The target was ATP synthase subunit delta from Candidatus Kuenenbacteria, possibly a single domain of it.

Target sequence: MNKYEQIKILAAALYGAARDKKQAELEKVVDNFGLHLKGKKLMSLLPEILNELERIYFEDKNIAAVQVISKNKLNDEQLAEIIRLVQNKSGKSARLRQCQDDELIGGTIVRYEDKLLDLSIKNQLTSLKKQLANY

Starting nanobody, numbered sequentially: QVQLQESGGGLVQAGGSLRLSCAASGRTFGILWMGWFRQAPGTEREFVAAIMPASGSTYYADSVKGRFTISIDKAKNTVYLQMNSLKPEDTAVYYCAALYLFLGFPNYAYWGQGTQVTVSS

In silico complex, binder last:
């Protein structure tokens, strides 16, 4: 079994065992999973297993992963408007990650679900309000 | 939302010691695992050590067993990695990670920004 397949199987197994469990049961599931990884000498895969677990969770809960790329850090109001826009357009809950790119000429790029939105900071609120008014 | 902040890295001669800290802040209830991973340039991130706060269970990579000790201060939500008998092979960026309960589900992993550990020969 190759490393990638092993990561997917382990993440899916952890997700399946952990879903719909209460805190005390979750602690046992996670502890037992750790013992399994230790016994198989697979603890080094844990970072990739946890990344895959997050991916499975986002897919299951219909969460859109949103990447915002801008020259300058956006404020909380600007980020909230982007989240609201993506949620309205996708019909999903959104989780946002902000990245700065000093080589960007200007404005803001929003990527989600293979879509790309080019937003300037000056037009961010106006553009979002116009799009929401058509809703 | 949980933030992890690593500290305690630096330059040390072989055979020396360092103590890394990872402080968790924000919503910290429901920490199920905390641990350390490391990555040298051009390599994959590798497991170093982990602790499960509820059971007190600790886990170590074979390469650090006997030299490194992980511990936790639950009151401060802070995990420590005591690194003794350091070798040049231990040179890496060290990352703290946590598995948290979120909305009743342990599917979040958080990573710190990393702290550089350099062991000179």
């Amino acid at each position: 079994m190759n490393k990638y397949e092993q990561i997917k199987i382990l993440a899916a197994a952890l997700y399946g065992a952990a879903r719909d469990k209460k805190q005390a049961e979750l602690e046992k599931v996670v502890d037992n999973f750790g013992l399994h990884l230790k016994g198989k000498k697979l603890m080094s895969l844990l970072p990739e297993i946890l990344n895959e677990l997050e991916r499975i969770y986002f897919e299951d809960k219909n969460i859109a992963a949103v990447q915002v790329i801008s020259k300058n850090k956006l404020n909380d109001e600007q980020l909230a408007e982007i989240i609201r826009l993506v949620q309205n357009k996708s019909g999903k809950s959104a989780r946002l990650r902000q990245c700065q790119d000093d080589e960007l000429i200007g404005g803001t790029i929003v990527r989600y679900e293979d879509k790309l939105l080019d937003l300037s900071i000056k037009n961010q609120l106006t553009s979002l309000k116009k799009q929401l008014a058509n809703y | 939302q949980v933030q992890l902040q690593e500290s305690g890295g630096g330059l040390v001669q072989a055979g020396g010691s360092l103590r890394l800290s990872c402080a968790a802040s924000g919503r910290t209830f429901g920490i199920l695992w905390m641990g350390w991973f490391r990555q040298a340039p051009g390599t994959e991130r590798e497991f170093v050590a982990a602790i499960m706060p509820a059971s007190g269970s600790t886990y170590y990579a074979d390469s650090v067993k006997g030299r490194f000790t992980i511990s936790i201060d639950k009151a401060k939500n802070t995990v420590y990695l005591q690194m003794n008998s350091l070798k040049p092979e231990d040179t890496a960026v060290y990352y703290c990670a946590a598995l948290y309960l979120f909305l009743g589900f342990p599917n979040y992993a958080y990573w710190g920004q990393g702290t550089q550990v350099t062991v000179s020969s």

All structures and binding outcomes here were computed, not measured in an assay.

The first mutant carried Y59M in CDR2, where the binder's Tyr59 hydrogen-bonded to target Asp31 and lay against Gly34, Leu35, Lys38 and Met43. With Y59M, the binder was predicted to rank alongside the starting design, which remained the current lead. Methionine kept all but the Asp31 and Leu35 contacts, and the backbone of binder Phe47 gained a hydrogen bond to target Ser44, which may have compensated.

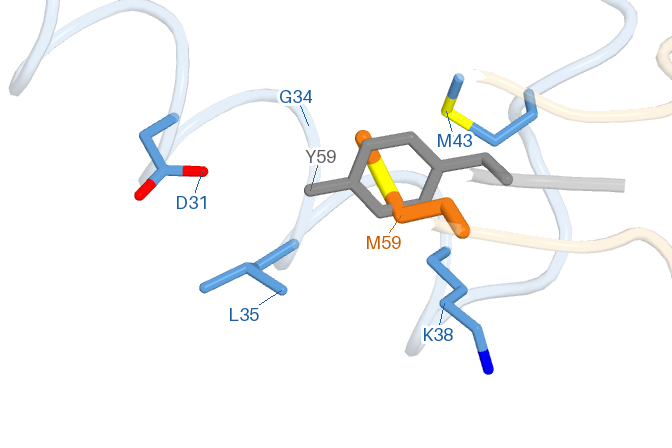
Y59M, with the old side chain gray, the new one orange, and target Asp31, Gly34, Leu35, Lys38 and Met43 blue. These views use one predicted model apiece and draw its polar contacts as dashes; the text follows the consensus of the predictions, so the two can differ.

Y108W replaced a CDR3 tyrosine that only grazed target Glu54, Tyr57 and Arg95. The mutant kept its predicted affinity and was not carried forward. Tryptophan settled against target Leu53, Glu54 and Tyr57, so closer contact here was apparently not enough to help.

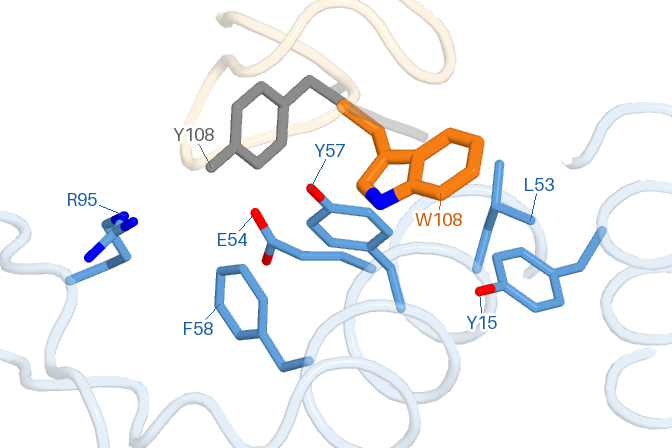
Y108W with target Leu53, Glu54, Tyr57 and Arg95.

G30D put an acid in CDR1, where glycine had brushed target Gln23. The edit appeared inconsequential for modelled binding and was dropped. Aspartate found no lasting partner on the target, which probably explained the indifference.

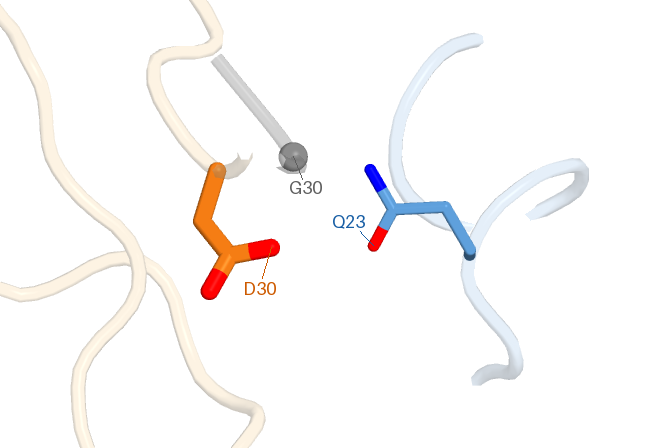
G30D with target Gln23.

Y108S shortened the binder's Tyr108, loosely placed near target Glu54, Tyr57 and Arg95. The prediction was that binding stayed unchanged, and the current lead stood. In a shifted pose, serine hydrogen-bonded to the backbone of target Leu50, and its own backbone bonded to Glu54. Binder Phe37 lost target Leu46, perhaps cancelling those gains.

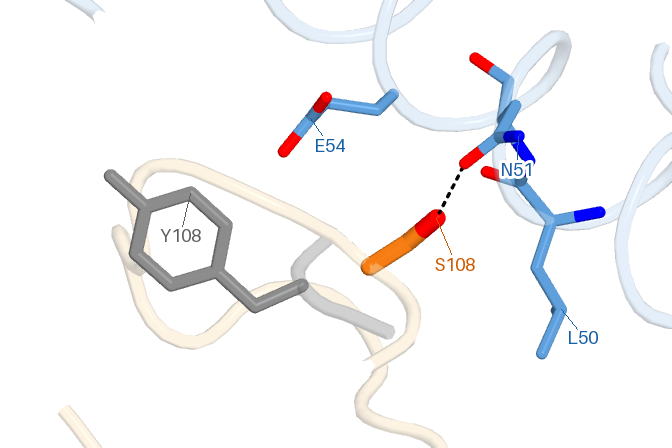
Y108S with target Leu50, Asn51 and Glu54, the old binder overlaid on the new pose.

L32I altered a CDR1 leucine that rested on target Glu27 and Val30. Against the current lead, the computed outcome was a wash, and leucine stayed. Isoleucine held only Val30, suggesting that the Glu27 contact mattered little.

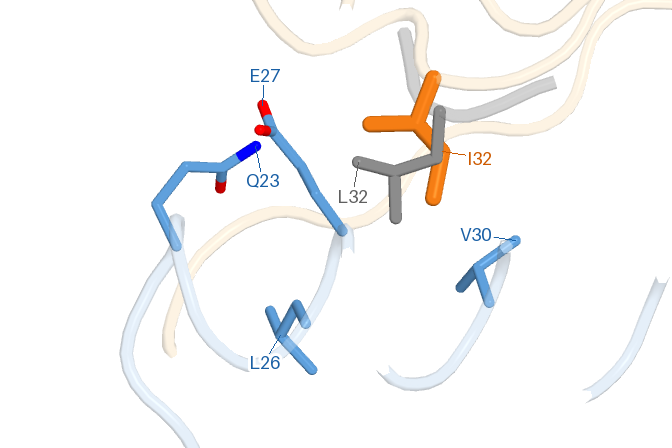
L32I with target Gln23, Leu26, Glu27 and Val30.

G104S changed a CDR3 glycine that had no stable contact with the target. The mutant was predicted to rank level with the current lead and was set aside. Serine did not engage the target either, and new contacts made by nearby loop residues brought no evident benefit.

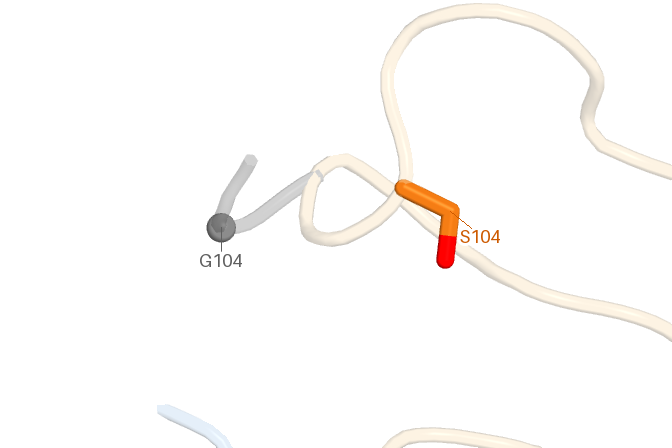
G104S, the old binder overlaid on the new pose, with no target residue near enough to draw.

F102Y/P106L/N107G changed three CDR3 residues that lightly touched target Tyr57, Leu53 and Glu54, respectively. The mutant held its predicted affinity and was not adopted. Leu106 reached target Ala18 and Leu53, while the other two new residues stayed marginal. Binder Phe37 again left target Leu46, so one hydrophobic contact may simply have been traded for another.

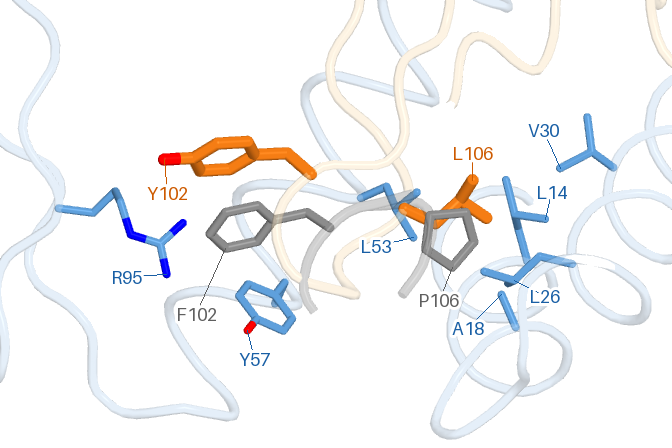
P106L and F102Y with target Ala18, Leu53, Tyr57 and Arg95.

M52T/F102P/F105Y spanned CDR2 and CDR3. Binder Met52 had lain on target Val30 and Asp31, Phe102 had skimmed target Tyr57, and Phe105 had pressed against target Tyr15, Ala18, Arg19 and Tyr57. The edits appeared beneficial to modelled binding, and this mutant became the current lead. The pose shifted, with Pro102 meeting target Leu53 and Glu54, although Thr52 kept only faint contact and Tyr105 had no steady partner. Binder Trp33, Leu99 and Leu101 gained target Leu50, Leu46 and Leu14, respectively, while Phe37 lost Leu46. Proline may have reshaped CDR3 to suit these leucines, but no edit was tested alone.

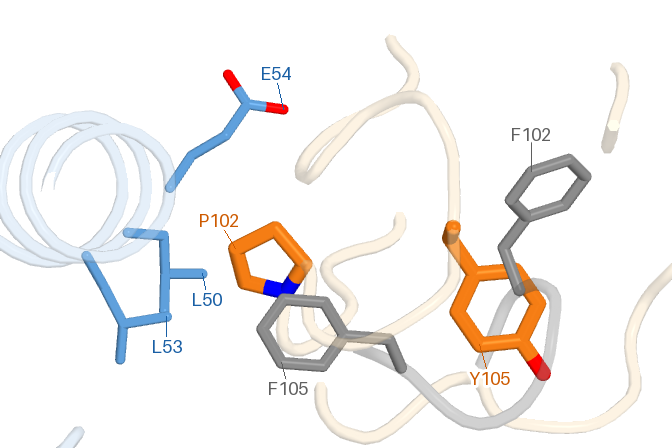
F102P and F105Y with target Leu50, Leu53 and Glu54, the old binder overlaid on the new pose.

A54N enlarged a CDR2 alanine that sat against target Glu27. Binding was expected to stay about the same, so the edit was left out. Asparagine kept the contact and added a hydrogen bond to Glu27, which may only have repaid the cost of removing water from the two polar groups.

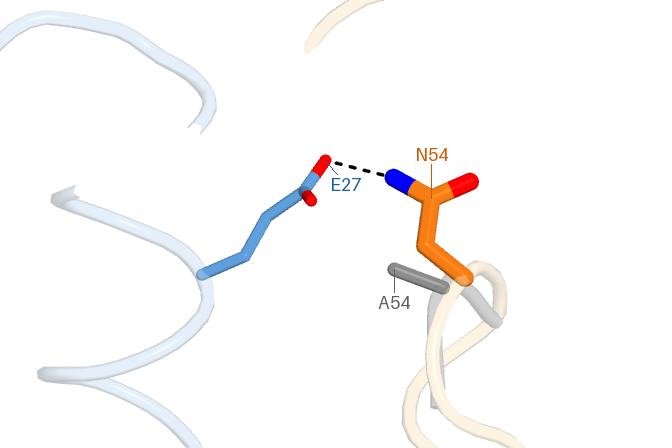
A54N with target Glu27.

S55T/Y59E/N107S replaced binder Ser55 and Asn107, hydrogen-bonded to target Asp31 and Arg97 respectively, and binder Tyr59, which covered target Gly34, Lys38 and Met43. Relative to the current lead, the predicted outcome was a loss, and the edits were discarded. The mutant could not be placed reliably on the target, so there were no contacts to explain the result.

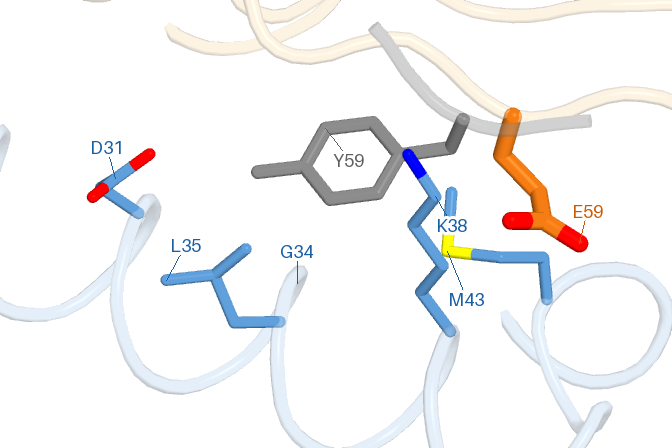
Y59E with target Asp31, Gly34, Leu35, Lys38 and Met43.

F29S/A54S/Y108G made one edit in each CDR. Binder Phe29 had no persistent contact, Ala54 touched target Glu27, and Tyr108 now lay on target Pro47, Leu50 and Asn51. With these edits, the binder was predicted to rank above the current lead and replaced it. Ser29 remained unengaged, Ser54 kept target Glu27, and Gly108 scarcely reached target Leu50 and Asn51. The contacts did not explain the gain, though glycine may have let CDR3 settle more comfortably.

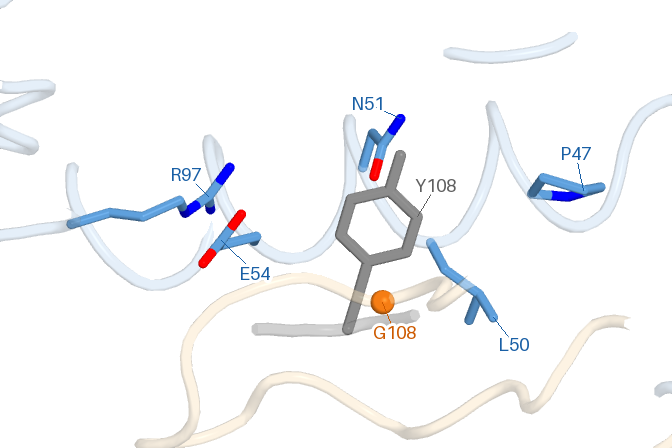
Y108G with target Pro47, Leu50, Asn51, Glu54 and Arg97.

Y59E/P106Q/N107K removed the binder's Tyr59 ring from target Gly34, Lys38 and Met43. Binder Pro106 had been at the edge of target Glu54 and Arg97, and Asn107 had hydrogen-bonded to both. The mutant retained its computed affinity, leaving the current lead in place. Glu59 still touched target Lys38 and Met43, Gln106 stayed peripheral, and Lys107 lay along target Arg97. Binder Ser54 lost target Glu27, and Ser55 lost its bond to Asp31. Glutamate at 59 thus seemed tolerable, at least in this setting.

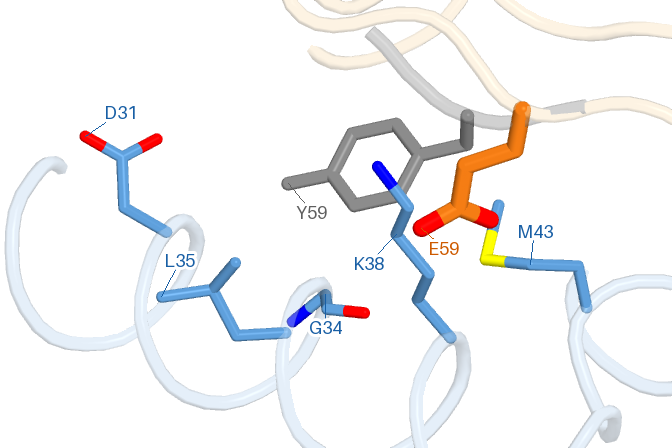
Y59E beside target Asp31, Gly34, Leu35, Lys38 and Met43.

T52M/S55G/G108A changed binder Thr52, in slight contact with target Val30 and Asp31; Ser55, bonded to target Asp31; and Gly108, just within reach of target Leu50 and Asn51. The edits appeared highly detrimental to predicted binding and were rejected. Methionine regained target Val30 and Asp31, but Gly55 lost the hydrogen bond and the pose moved. Binder Ser54, Pro102 and Leu103 came away from target Glu27, Leu50 and Tyr15, respectively. Added bulk at 52 or 108, the missing hydroxyl at 55, or a combination could have been responsible.

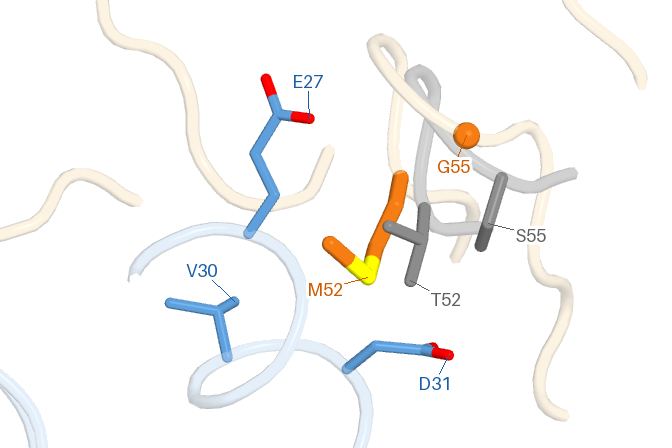
T52M and S55G with target Glu27, Val30 and Asp31.

L101P replaced a CDR3 leucine that leaned on target Leu14. The prediction was that it strengthened binding, and the mutant became the current lead. In a new pose, Pro101 met target Leu26, binder Leu32 gained target Leu26 and Glu27, and binder Phe37 recovered target Leu46. Some contacts went, including the salt bridge from binder Glu44 to target Lys3. Consecutive prolines at 101 and 102 may have stiffened the loop in a shape that fitted the nonpolar faces of the target's helices.

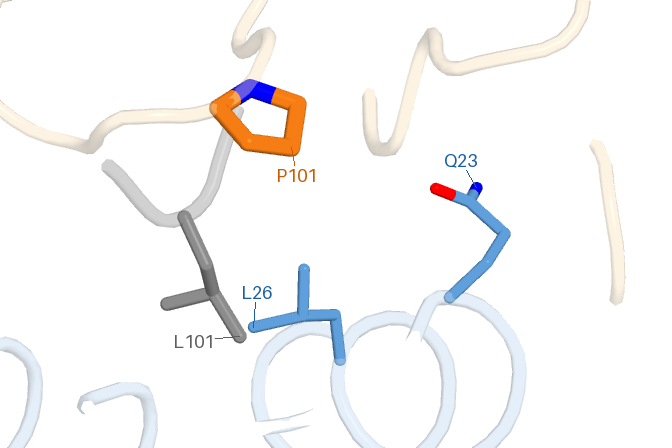
L101P with target Gln23 and Leu26, the old binder overlaid on the new pose.

G30N/N107D/G108V altered binder Gly30, whose backbone hydrogen-bonded to target Gln23; Asn107, which grazed target Glu54 and Arg97; and Gly108, which brushed target Leu50 and Glu54. Against the current lead, the computed outcome was a large loss, and none was kept. Asn30 rested on target Gln23 without the bond, and Val108 met target Glu54. Asp107 formed a salt bridge with target Arg97 but sat near the like-charged Glu54. As the pose shifted, binder Leu103 lost target Leu14 and Ala18, and binder Tyr105 lost target Tyr57. Repulsion or crowding may have displaced CDR3, though the edits were not separated.

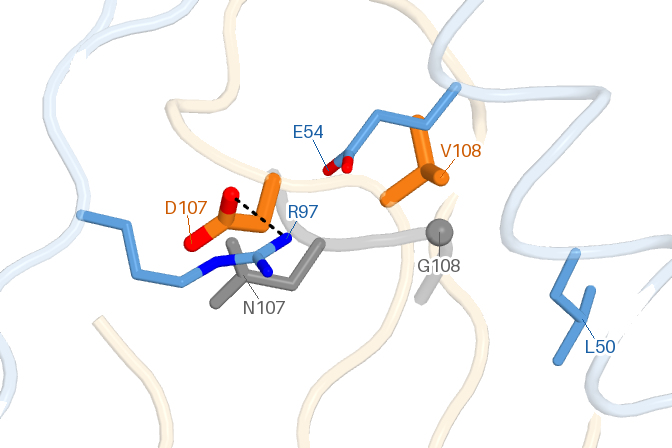
N107D and G108V with target Leu50, Glu54 and Arg97.

The best design overall was the L101P mutant, carrying F29S/M52T/A54S/L101P/F102P/F105Y/Y108G. It was predicted to bind far better than the starting nanobody, with moderate confidence in the modelled interface.

Final sequence: QVQLQESGGGLVQAGGSLRLSCAASGRTSGILWMGWFRQAPGTEREFVAAITPSSGSTYYADSVKGRFTISIDKAKNTVYLQMNSLKPEDTAVYYCAALYPPLGYPNGAYWGQGTQVTVSS

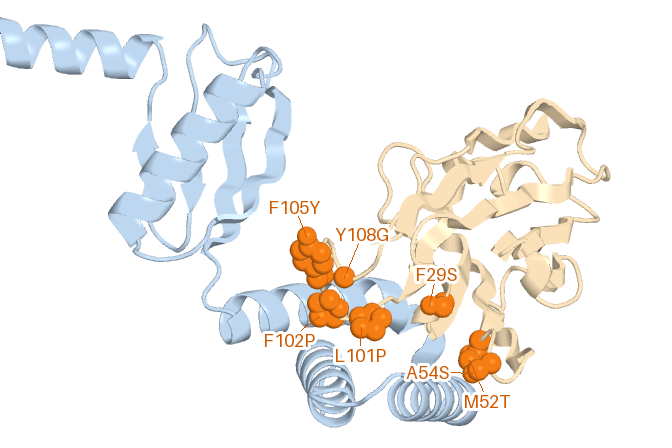
The final complex, with the target pale blue, the binder pale orange and the side chains that differ from the start as orange spheres.

The predictions favored a binder that covered the target's helices with hydrophobic side chains. Binder Leu32 and Trp33 shared target Val30, while framework Phe37, Phe47 and Trp111 together covered target Met43, Leu46, Pro47 and Leu50, though of these five only Leu32 was varied. In CDR3, prolines at 101 and 102 met target Leu26 and Tyr57, Leu103 lay on target Leu14 and Ala18, and Tyr105 rested on target Tyr57 and hydrogen-bonded to Arg95. Small hydroxyl side chains at binder positions 52, 54, 55 and 57 suited the target's acidic Glu27 and Asp31, while position 59 accepted tyrosine, methionine or glutamate over target Lys38 and Met43.

The predictions disfavored the combinations that replaced binder Ser55 or, once it was in place, Gly108, including one that put an acid beside target Glu54, although none of these edits was isolated. An extra hydrogen bond or larger ring did little alone, and the only single edit predicted to help was a CDR3 proline that changed how the binder sat.